# Design review: an antibody Fv against UPF0235 protein ENK20_03935

The target was the bacterial UPF0235 protein ENK20_03935. Its site combined an arginine-rich loop near the C terminus, a helical region and neighbouring strand residues.

Target sequence: MAAGASWCRWEDGDLLVQVRVQPRARHDAIEGVRAGRLLVRVTAPPAEGRANAAVARLLARACGVAPSRVELVRGAGGREKTLRVRGARRLPWEGGPA

Starting Fv: VH: QVQLQESGPGLVKPSETLSLTCTVSGGSISSSSYFWGWIRQPPGKGLEWIGSIYLRGVTDYNPSLKSRVTISVDTSKNQFSLKMNSMTAADTAVYYCARGDSVIDGSGIYYSYDAFAYWGQGTLVTVSS VL: QSALTQPPSVSGAPGQRVAISCTGSSANIGADNGVHWYQQLPRTAPKLLIYGNNKRPSGVPDRFSGSQSGTSASLVITGLQPEDEADYFCQSRDSDGQHQVFGTGTKVTVL

Co-folded model of the target and the binder:
């Protein structure tokens, strides 16, 4: 697995995940990798950081960690975001770097 | 299909260290999709989770056992192991190794449920002098 | 920490419905991390029966169903058959998702 070419990478034991977020979806879901980003749907609206919090919680569940271990690193106001996961127990989707 | 087999001594003296190994066949222990656990069951009693080992060697242990338990992986042998120090009669139990599956749902929602989908047959460990 | 509470035993005649409760707290079942159920036939290893509250692995008959509400979960067996006589255990993670906790176990007896 090549670093920097994939939707996620390891950085000093943390997992960095590139996502594209669709707020106001019918269901919370992780729907796969498209155009180098993990597609994430959340029911939460984009207002007041609610979508960001919902994405962090969903990603935490997928990686087997508490939500407090997931931090938004980049893209707070946009749909393309980078999140950091400390102590990930597993990858949130197939095809990521081991 | 994946198979798990426990191996190790069936008899351990009080105060000594238990060392058990789980050999994995029909699948790779290095897969990023799975985690590996040890669970025990005293005769006639319920199941007790001892601990699990995850991707990149991250471990979680039962808080009541954490001070005397170590779980590790040997990828070259496709095995993971349990060491438990300071054994007492209360540790007499059947010890199971198991594989936890991070993706069990085929419905199109990619959820991690952390259920132990595959188990070894178990090995009885008796702590006696 | 604490085991999830299950009734020690339940019984039913062939063809009947039985339900097994699994009671936890906000720190485990109530954290909505999914409740799993295992069947343990006499002198055998546990077998995963239900995962994620209500999902069945391939090969598990649809007469087994599960549900979760609040801090409790339930396993229901309809059309009870003699081969269903076994011990049943629920399992949940704690609110941090780091520690696994099993239920105390329920023996199902087929009359």
């Amino acid at each position: 697995m090549a670093a920097g070419a994939s939707w996620c990478r390891w950085e000093d034991g943390d997992l960095l995940v590139q996502v594209r977020v669709q707020p106001r979806a019918r269901h919370d879901a992780i729907e796969g990798v498209r155009a180098g980003r993990l597609l994430v749907r959340v029911t939460a609206p984009p207002a007041e950081g609610r979508a960001n919090a919902a994405v962090a919680r969903l990603l935490a569940r997928a990686c087997g960690v508490a939500p407090s271990r997931v931090e938004l690193v980049r893209g707070a106001g946009g749909r393309e975001k980078t999140l950091r996961v400390r102590g990930a127990r597993r990858l949130p989707w197939e095809g990521g770097p081991a | 299909q994946v198979q798990l087999q426990e191996s190790g001594p069936g008899l351990v003296k009080p105060s000594e260290t238990l060392s058990l190994t789980c050999t994995v066949s029909g699948g790779s222990i290095s897969s990023s999709s799975y985690f590996w656990g040890w669970i025990r069951q005293p005769p006639g009693k319920g199941l007790e989770w001892i601990g699990s080992i995850y991707l990149r060697g991250v471990t979680d242990y039962n808080p009541s056992l954490k001070s005397r338990v170590t779980i590790s992986v040997d990828t070259s042998k496709n095995q993971f192991s349990l060491k438990m120090n300071s054994m007492t009669a209360a540790d007499t139990a059947v010890y199971y190794c198991a594989r936890g599956d991070s993706v069990i749902d085929g419905s199109g929602i990619y959820y991690s449920y952390d259920a132990f989908a595959y188990w070894g047959q178990g090995t009885l460990v008796t702590v006696s002098s | 920490q604490s085991a999830l509470t299950q009734p020690p035993s339940v019984s039913g005649a062939p063809g009947q419905r039985v339900a097994i409760s699994c009671t936890g707290s906000s720190a485990n079942i109530g954290a909505d991390n999914g409740v799993h159920w295992y069947q343990q036939l006499p002198r055998t290893a546990p077998k995963l029966l239900i995962y994620g509250n209500n999902k069945r692995p391939s090969g598990v008959p649809d007469r087994f169903s599960g549900s979760q509400s609040g801090t409790s979960a339930s396993l229901v067996i309809t059309g009870l058959q003699p081969e269903d006589e076994a011990d049943y255990f629920c399992q949940s993670r704690d609110s941090d998702g780091q520690h696994q906790v099993f239920g105390t176990g329920t023996k199902v007896t087929v009359l």

All structures and binding outcomes here came from computation rather than measurement. Numbering is sequential along each chain, not by an antibody scheme. Binder residues are marked heavy-chain or light-chain, and each variant was made from and compared with the baseline, the best design up to that point.

## CDR-H2 against target W10 and R89

With heavy-chain L55→I + heavy-chain R56→I + light-chain D32→G, the binder was predicted to underperform the baseline. Heavy-chain L55 had rested against target W10, R89 and R90, while heavy-chain R56 had met target W10 and hydrogen-bonded to the backbone of A98. In CDR-L1, light-chain D32 had formed a salt bridge with target R61, which glycine cannot do. The variant could not be placed reliably, so its contacts were unknown, and it was dropped.

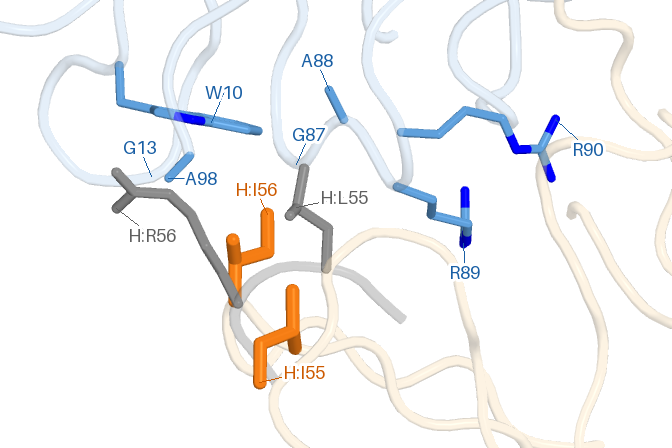
Heavy-chain L55→I + R56→I near target W10, R89, R90 and A98, with old side chains gray, new ones orange and target residues blue. Only one of the repeated predictions is pictured each time, with dashes for its possible hydrogen bonds; the text goes by what most predictions agree on, which may be fewer bonds.

Heavy-chain R56→N + V58→I + D60→E left a weaker predicted binder. Heavy-chain V58 had only grazed target A88 and R89, and heavy-chain D60 had paired with the charge of R89. Shortening the arginine or lengthening the acid may have upset the loop's fit, but no dependable pose emerged to show it. The starting design remained the baseline.

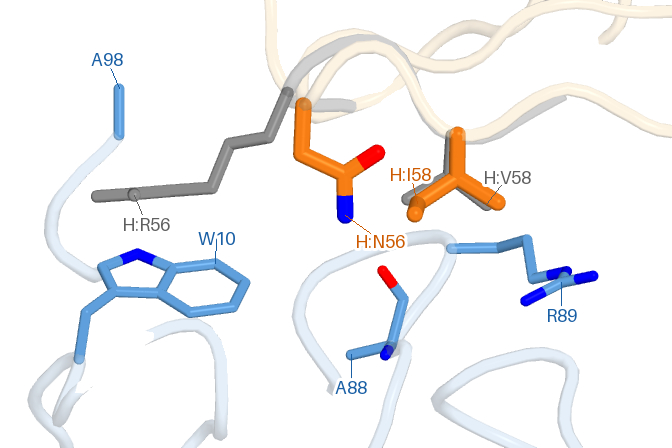
Heavy-chain R56→N + V58→I, laid onto the earlier pose, beside target W10, A88, R89 and A98.

## The loops around target R90 and P67

For heavy-chain S102→N + heavy-chain S112→G + light-chain S95→F, predicted binding improved over the baseline. In CDR-H3, heavy-chain N102 added a hydrogen bond to target R90, while heavy-chain G112 gave up the serine's close contact with target A62 and R90. In CDR-L3, light-chain F95 reached target P67, where serine had made no lasting contact, and light-chain Q98 settled against target R89. Aromatic rings pack well on proline, which may have helped, though no substitution was tested alone. All three were carried forward.

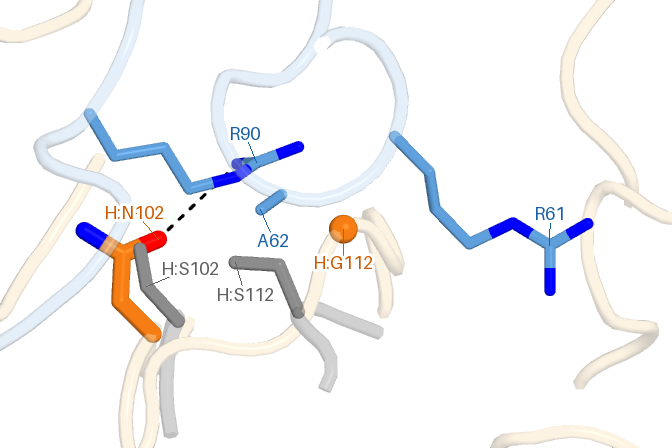
Heavy-chain S102→N + S112→G with target R61, A62 and R90.

Modelling of heavy-chain L55→F + heavy-chain D105→T + light-chain Q98→Y indicated improved binding. Heavy-chain F55 kept target W10 and traded R89 and R90 for L91 and A98, a more nonpolar setting that plausibly suited its ring. Light-chain Y98 lost the glutamine's hydrogen bond to target R89 but still lay against it, adding V65 and a hydrogen bond to the backbone of A66. Heavy-chain T105 merely brushed target W93. Elsewhere, target R61 exchanged its salt bridge with light-chain D32 for hydrogen bonds to light-chain A31 and N33, and heavy-chain Y110 left target W93. This became the baseline.

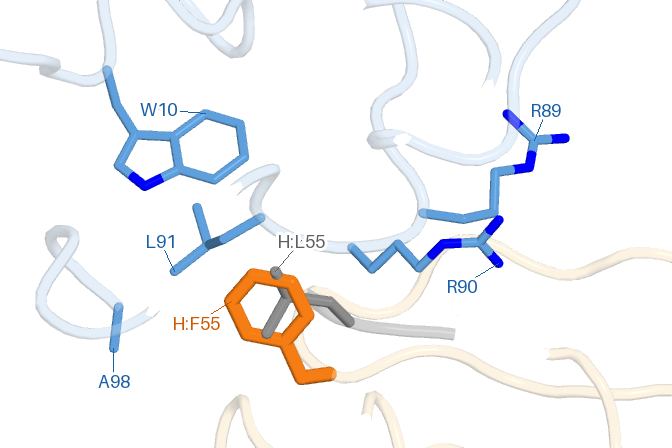
Heavy-chain L55→F among target W10, R89, R90, L91 and A98.

The variant heavy-chain V58→I + G112→W showed a computed gain in affinity. Heavy-chain I58 extended the valine's contact with target R89 to G87. Heavy-chain G112 had by then offered just a backbone hydrogen bond to target R90, whereas tryptophan spanned I30, A62 and R90, probably burying more nonpolar surface. Heavy-chain Y110 returned to target W93, although light-chain N33 let go of target R61. Both substitutions were kept.

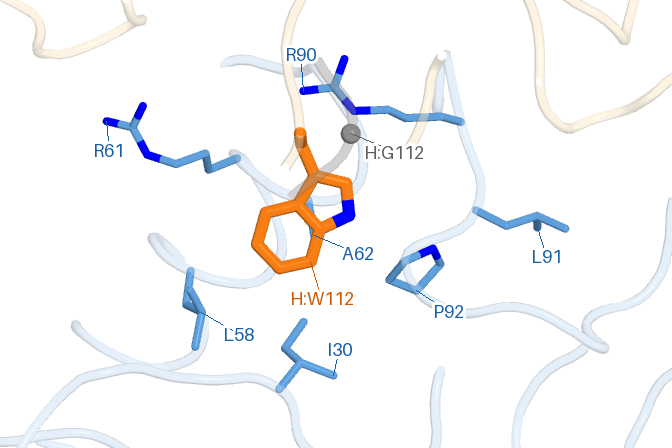
Heavy-chain G112→W with target I30, L58, A62, R90 and P92.

## CDR-L3 along target G64 to R69

Assessed with heavy-chain T105→D + heavy-chain G108→H + light-chain Y98→Q, the binder fell below the baseline in predicted binding. Neither new heavy-chain residue engaged the target steadily. Light-chain Q98 retained target R69 but lost the tyrosine's hold on V65, A66 and R89, and the pose shifted. Losing the ring was a plausible cause, and the variant was set aside.

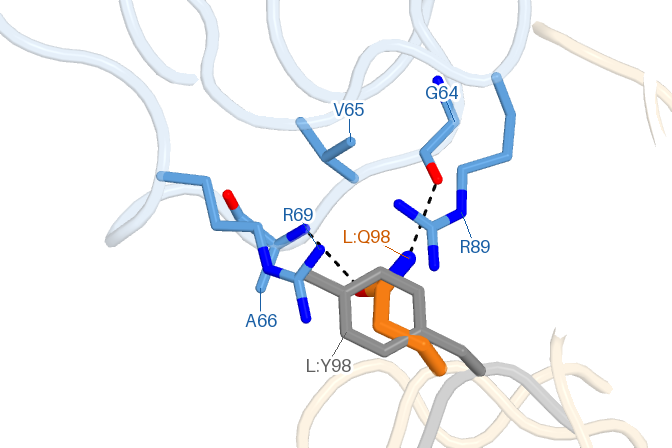
Light-chain Y98→Q beside target V65, A66, R69 and R89.

Heavy-chain F55→L + light-chain Y98→Q made the Fv a weaker binder in the prediction. Heavy-chain F55, which in this baseline also touched target R89 and R90, had reached L91 and A98; leucine reached neither of the latter. Light-chain Q98 only skimmed the surface that tyrosine had covered. Both reversions apparently left the site less filled, and neither was kept.

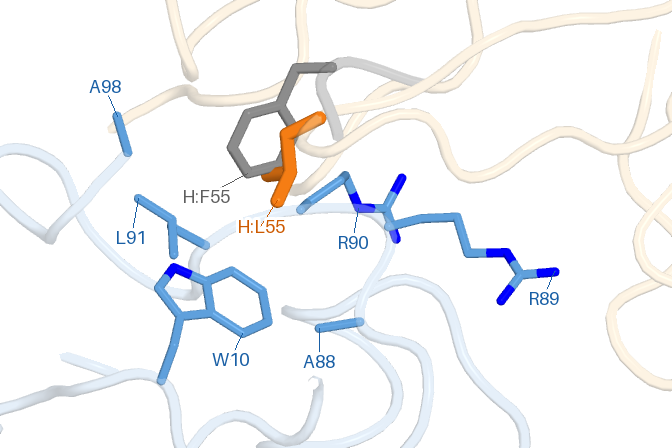
Heavy-chain F55→L near target W10, R89, R90, L91 and A98.

With heavy-chain G108→H + heavy-chain W112→G + light-chain Y98→Q, modelled binding deteriorated. Heavy-chain H108 found no steady partner, heavy-chain G112 lost target I30 and A62 and scarcely met R90, and light-chain Q98 again made only glancing contacts. The missing aromatic bulk probably mattered, and the baseline stood.

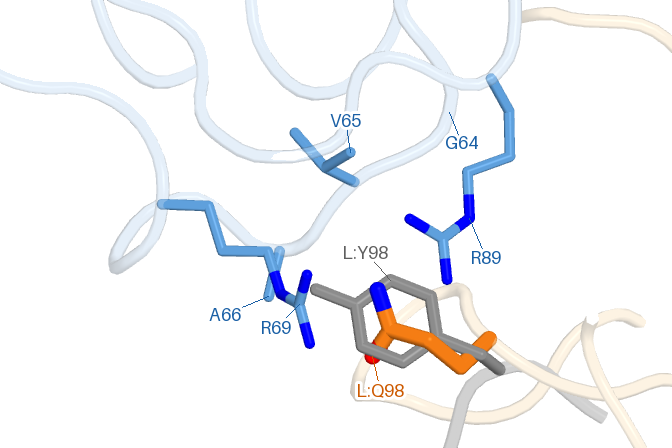
Light-chain Y98→Q with target G64, V65, A66, R69 and R89.

## The charges beside target R90

The prediction for heavy-chain V103→I + heavy-chain D114→A + light-chain R93→S was severely impaired binding. Heavy-chain position 103 had no steady contact before or after. Alanine removed the salt bridge from heavy-chain D114 to target R90. Serine removed the packing and hydrogen bond of light-chain R93 at target G64, and light-chain F95 came off target P67. Any relief from taking a positive charge away from target R89 and R90 seemed too small to compensate. The variant was discarded.

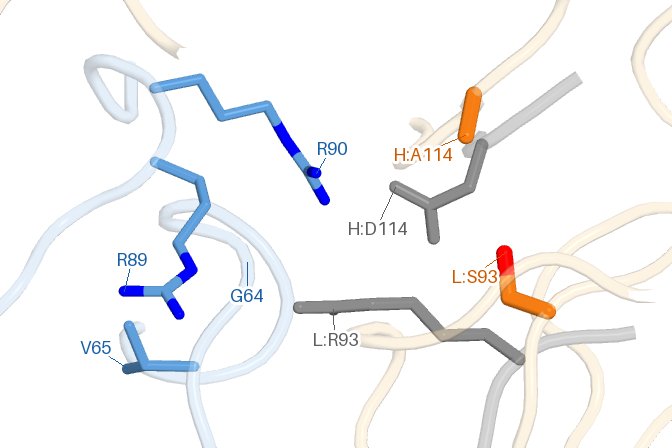
Heavy-chain D114→A + light-chain R93→S near target G64, V65, R89 and R90.

The variant heavy-chain F55→L + D114→A showed a loss in computed affinity and was not kept. Packing against target L91 and A98 disappeared along with the R90 salt bridge. The decline was smaller than in the preceding variant, suggesting that the acid's removal alone did not explain that larger drop.

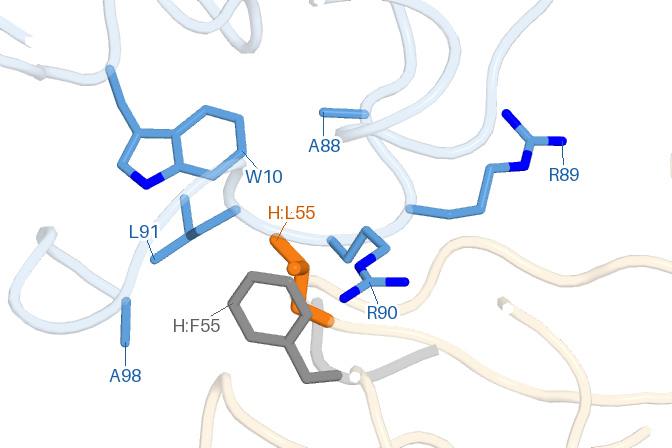
Heavy-chain F55→L with target W10, R89, R90, L91 and A98.

Given heavy-chain D114→A + light-chain Y98→Q, the binder was predicted to underperform the baseline by a wide margin. The salt bridge to target R90 and the tyrosine's contacts went together, the pose moved, and heavy-chain W112 lost target A62. The acid and the ring may have helped hold the Fv's orientation, and both stayed in the baseline.

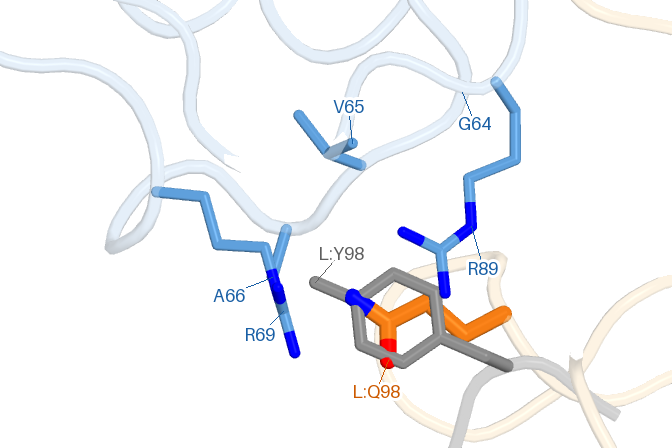
Light-chain Y98→Q alongside target V65, A66, R69 and R89.

## CDR-H3 and CDR-L1 near target I30, R61 and W93

Heavy-chain I109→V + light-chain D32→Y yielded a weaker predicted binder and was dropped. Heavy-chain V109 gained only a faint touch on target H27 and A29. Light-chain Y32 lay against target R61 but lacked the aspartate's backbone hydrogen bond to it. An acidic residue may have suited that positive neighbourhood better, even without a salt bridge.

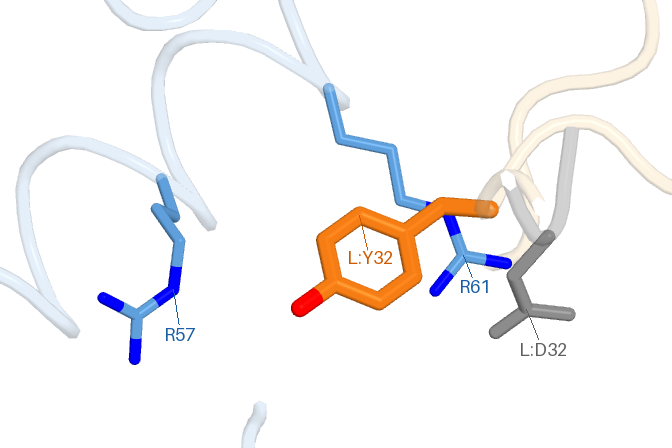
Light-chain D32→Y beside target R57 and R61.

For heavy-chain Y110→L + heavy-chain D114→T + light-chain R93→Y, computed binding deteriorated sharply. Heavy-chain L110 met target I30 and A62 instead of W93, while heavy-chain W112 lost I30. Neutral threonine could not replace the salt bridge to target R90. Light-chain Y93 lost the hydrogen bond to the target G64 backbone, and light-chain F95 again left target P67. These effects could not be separated, and the baseline was unchanged.

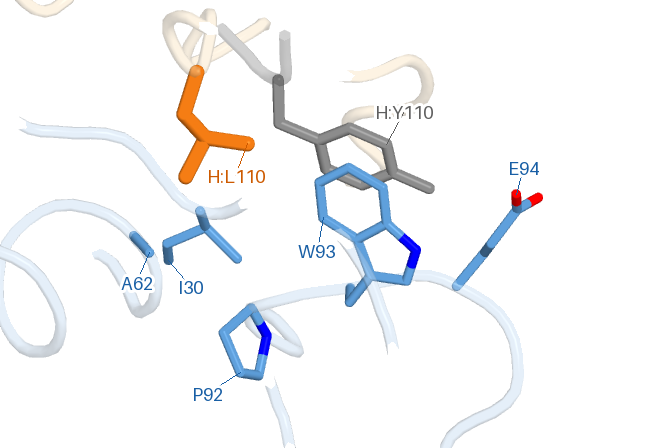
Heavy-chain Y110→L with target I30, A62, P92, W93 and E94.

Modelling of heavy-chain R56→I + heavy-chain W112→I + light-chain R93→T pointed to greatly impaired binding. The arginines had hydrogen-bonded to the target backbone at A98 and G64, and the tryptophan had stretched from target I30 to R90. The short, branched replacements probably lacked that reach, but their pose was too uncertain to tell. None was adopted.

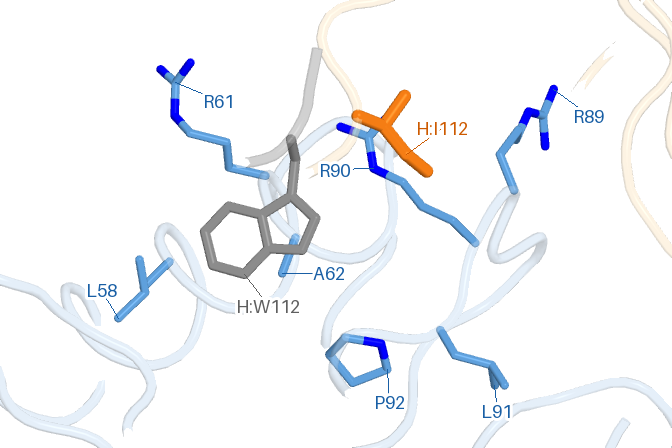
Heavy-chain W112→I, laid onto the earlier pose, near target L58, R61, A62, R90 and P92.

The variant heavy-chain Y110→K + light-chain A31→H lost predicted affinity and was not retained. Lysine hardly met target W93, where tyrosine had packed, and light-chain H31 lost the alanine's backbone hydrogen bond to target R61. Heavy-chain N102 and W112 also slipped from target R90 and I30, respectively. New packing by heavy-chain I109 on target D28 and A29 apparently did not make up the difference.

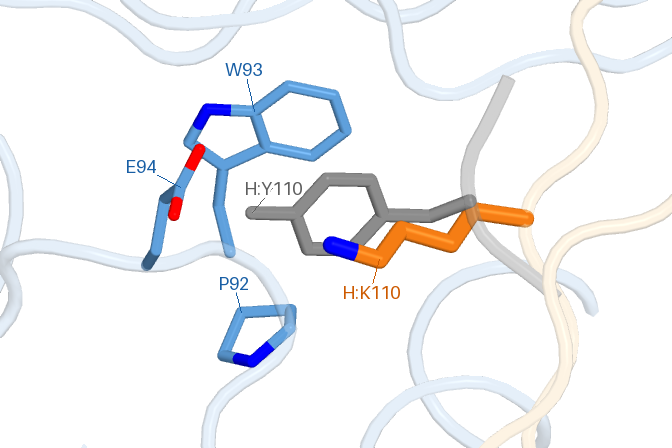
Heavy-chain Y110→K beside target P92, W93 and E94.

## The whole interface

The best design carried heavy-chain L55→F + V58→I + S102→N + D105→T + S112→W and light-chain S95→F + Q98→Y. It was predicted to bind far better than the start, with moderate confidence in the modelled interface.

Final Fv: VH: QVQLQESGPGLVKPSETLSLTCTVSGGSISSSSYFWGWIRQPPGKGLEWIGSIYFRGITDYNPSLKSRVTISVDTSKNQFSLKMNSMTAADTAVYYCARGDNVITGSGIYYWYDAFAYWGQGTLVTVSS VL: QSALTQPPSVSGAPGQRVAISCTGSSANIGADNGVHWYQQLPRTAPKLLIYGNNKRPSGVPDRFSGSQSGTSASLVITGLQPEDEADYFCQSRDFDGYHQVFGTGTKVTVL

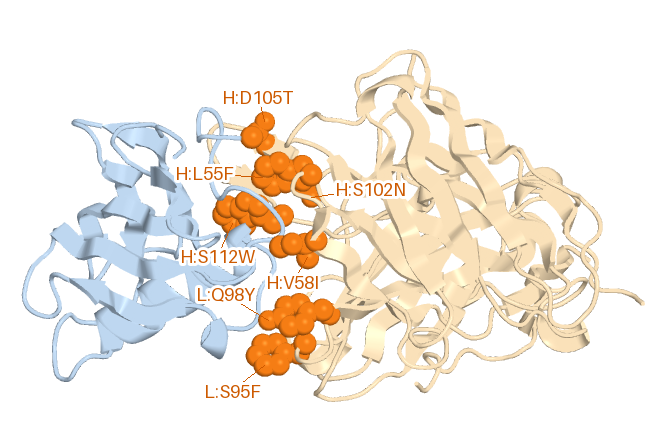
The final complex, with the target pale blue, the binder pale orange and side chains that differ from the start as orange spheres.

The predictions favored acids facing the target's arginine pair: heavy-chain D60 at target R89 and heavy-chain D114 at target R90. Around these they favored aromatic side chains, with heavy-chain F55 on target W10 and L91, heavy-chain W112 across target I30 and A62, and heavy-chain Y110 on target W93. Light-chain F95 covered target P67, and light-chain Y98 ran along target V65 to R69. The long hydrogen-bond donors heavy-chain R56 and light-chain R93 reached the target backbone, while the backbone of light-chain A31 and D32 held target R61.

The predictions disfavored variants that neutralized heavy-chain D114, replaced either of those binder arginines, traded interface rings for nonaromatic side chains, or altered CDR-L1 beside target R61. Because substitutions always came in groups, these preferences remained inferences, best supported for keeping an acid at heavy-chain 114 and a tyrosine at light-chain 98.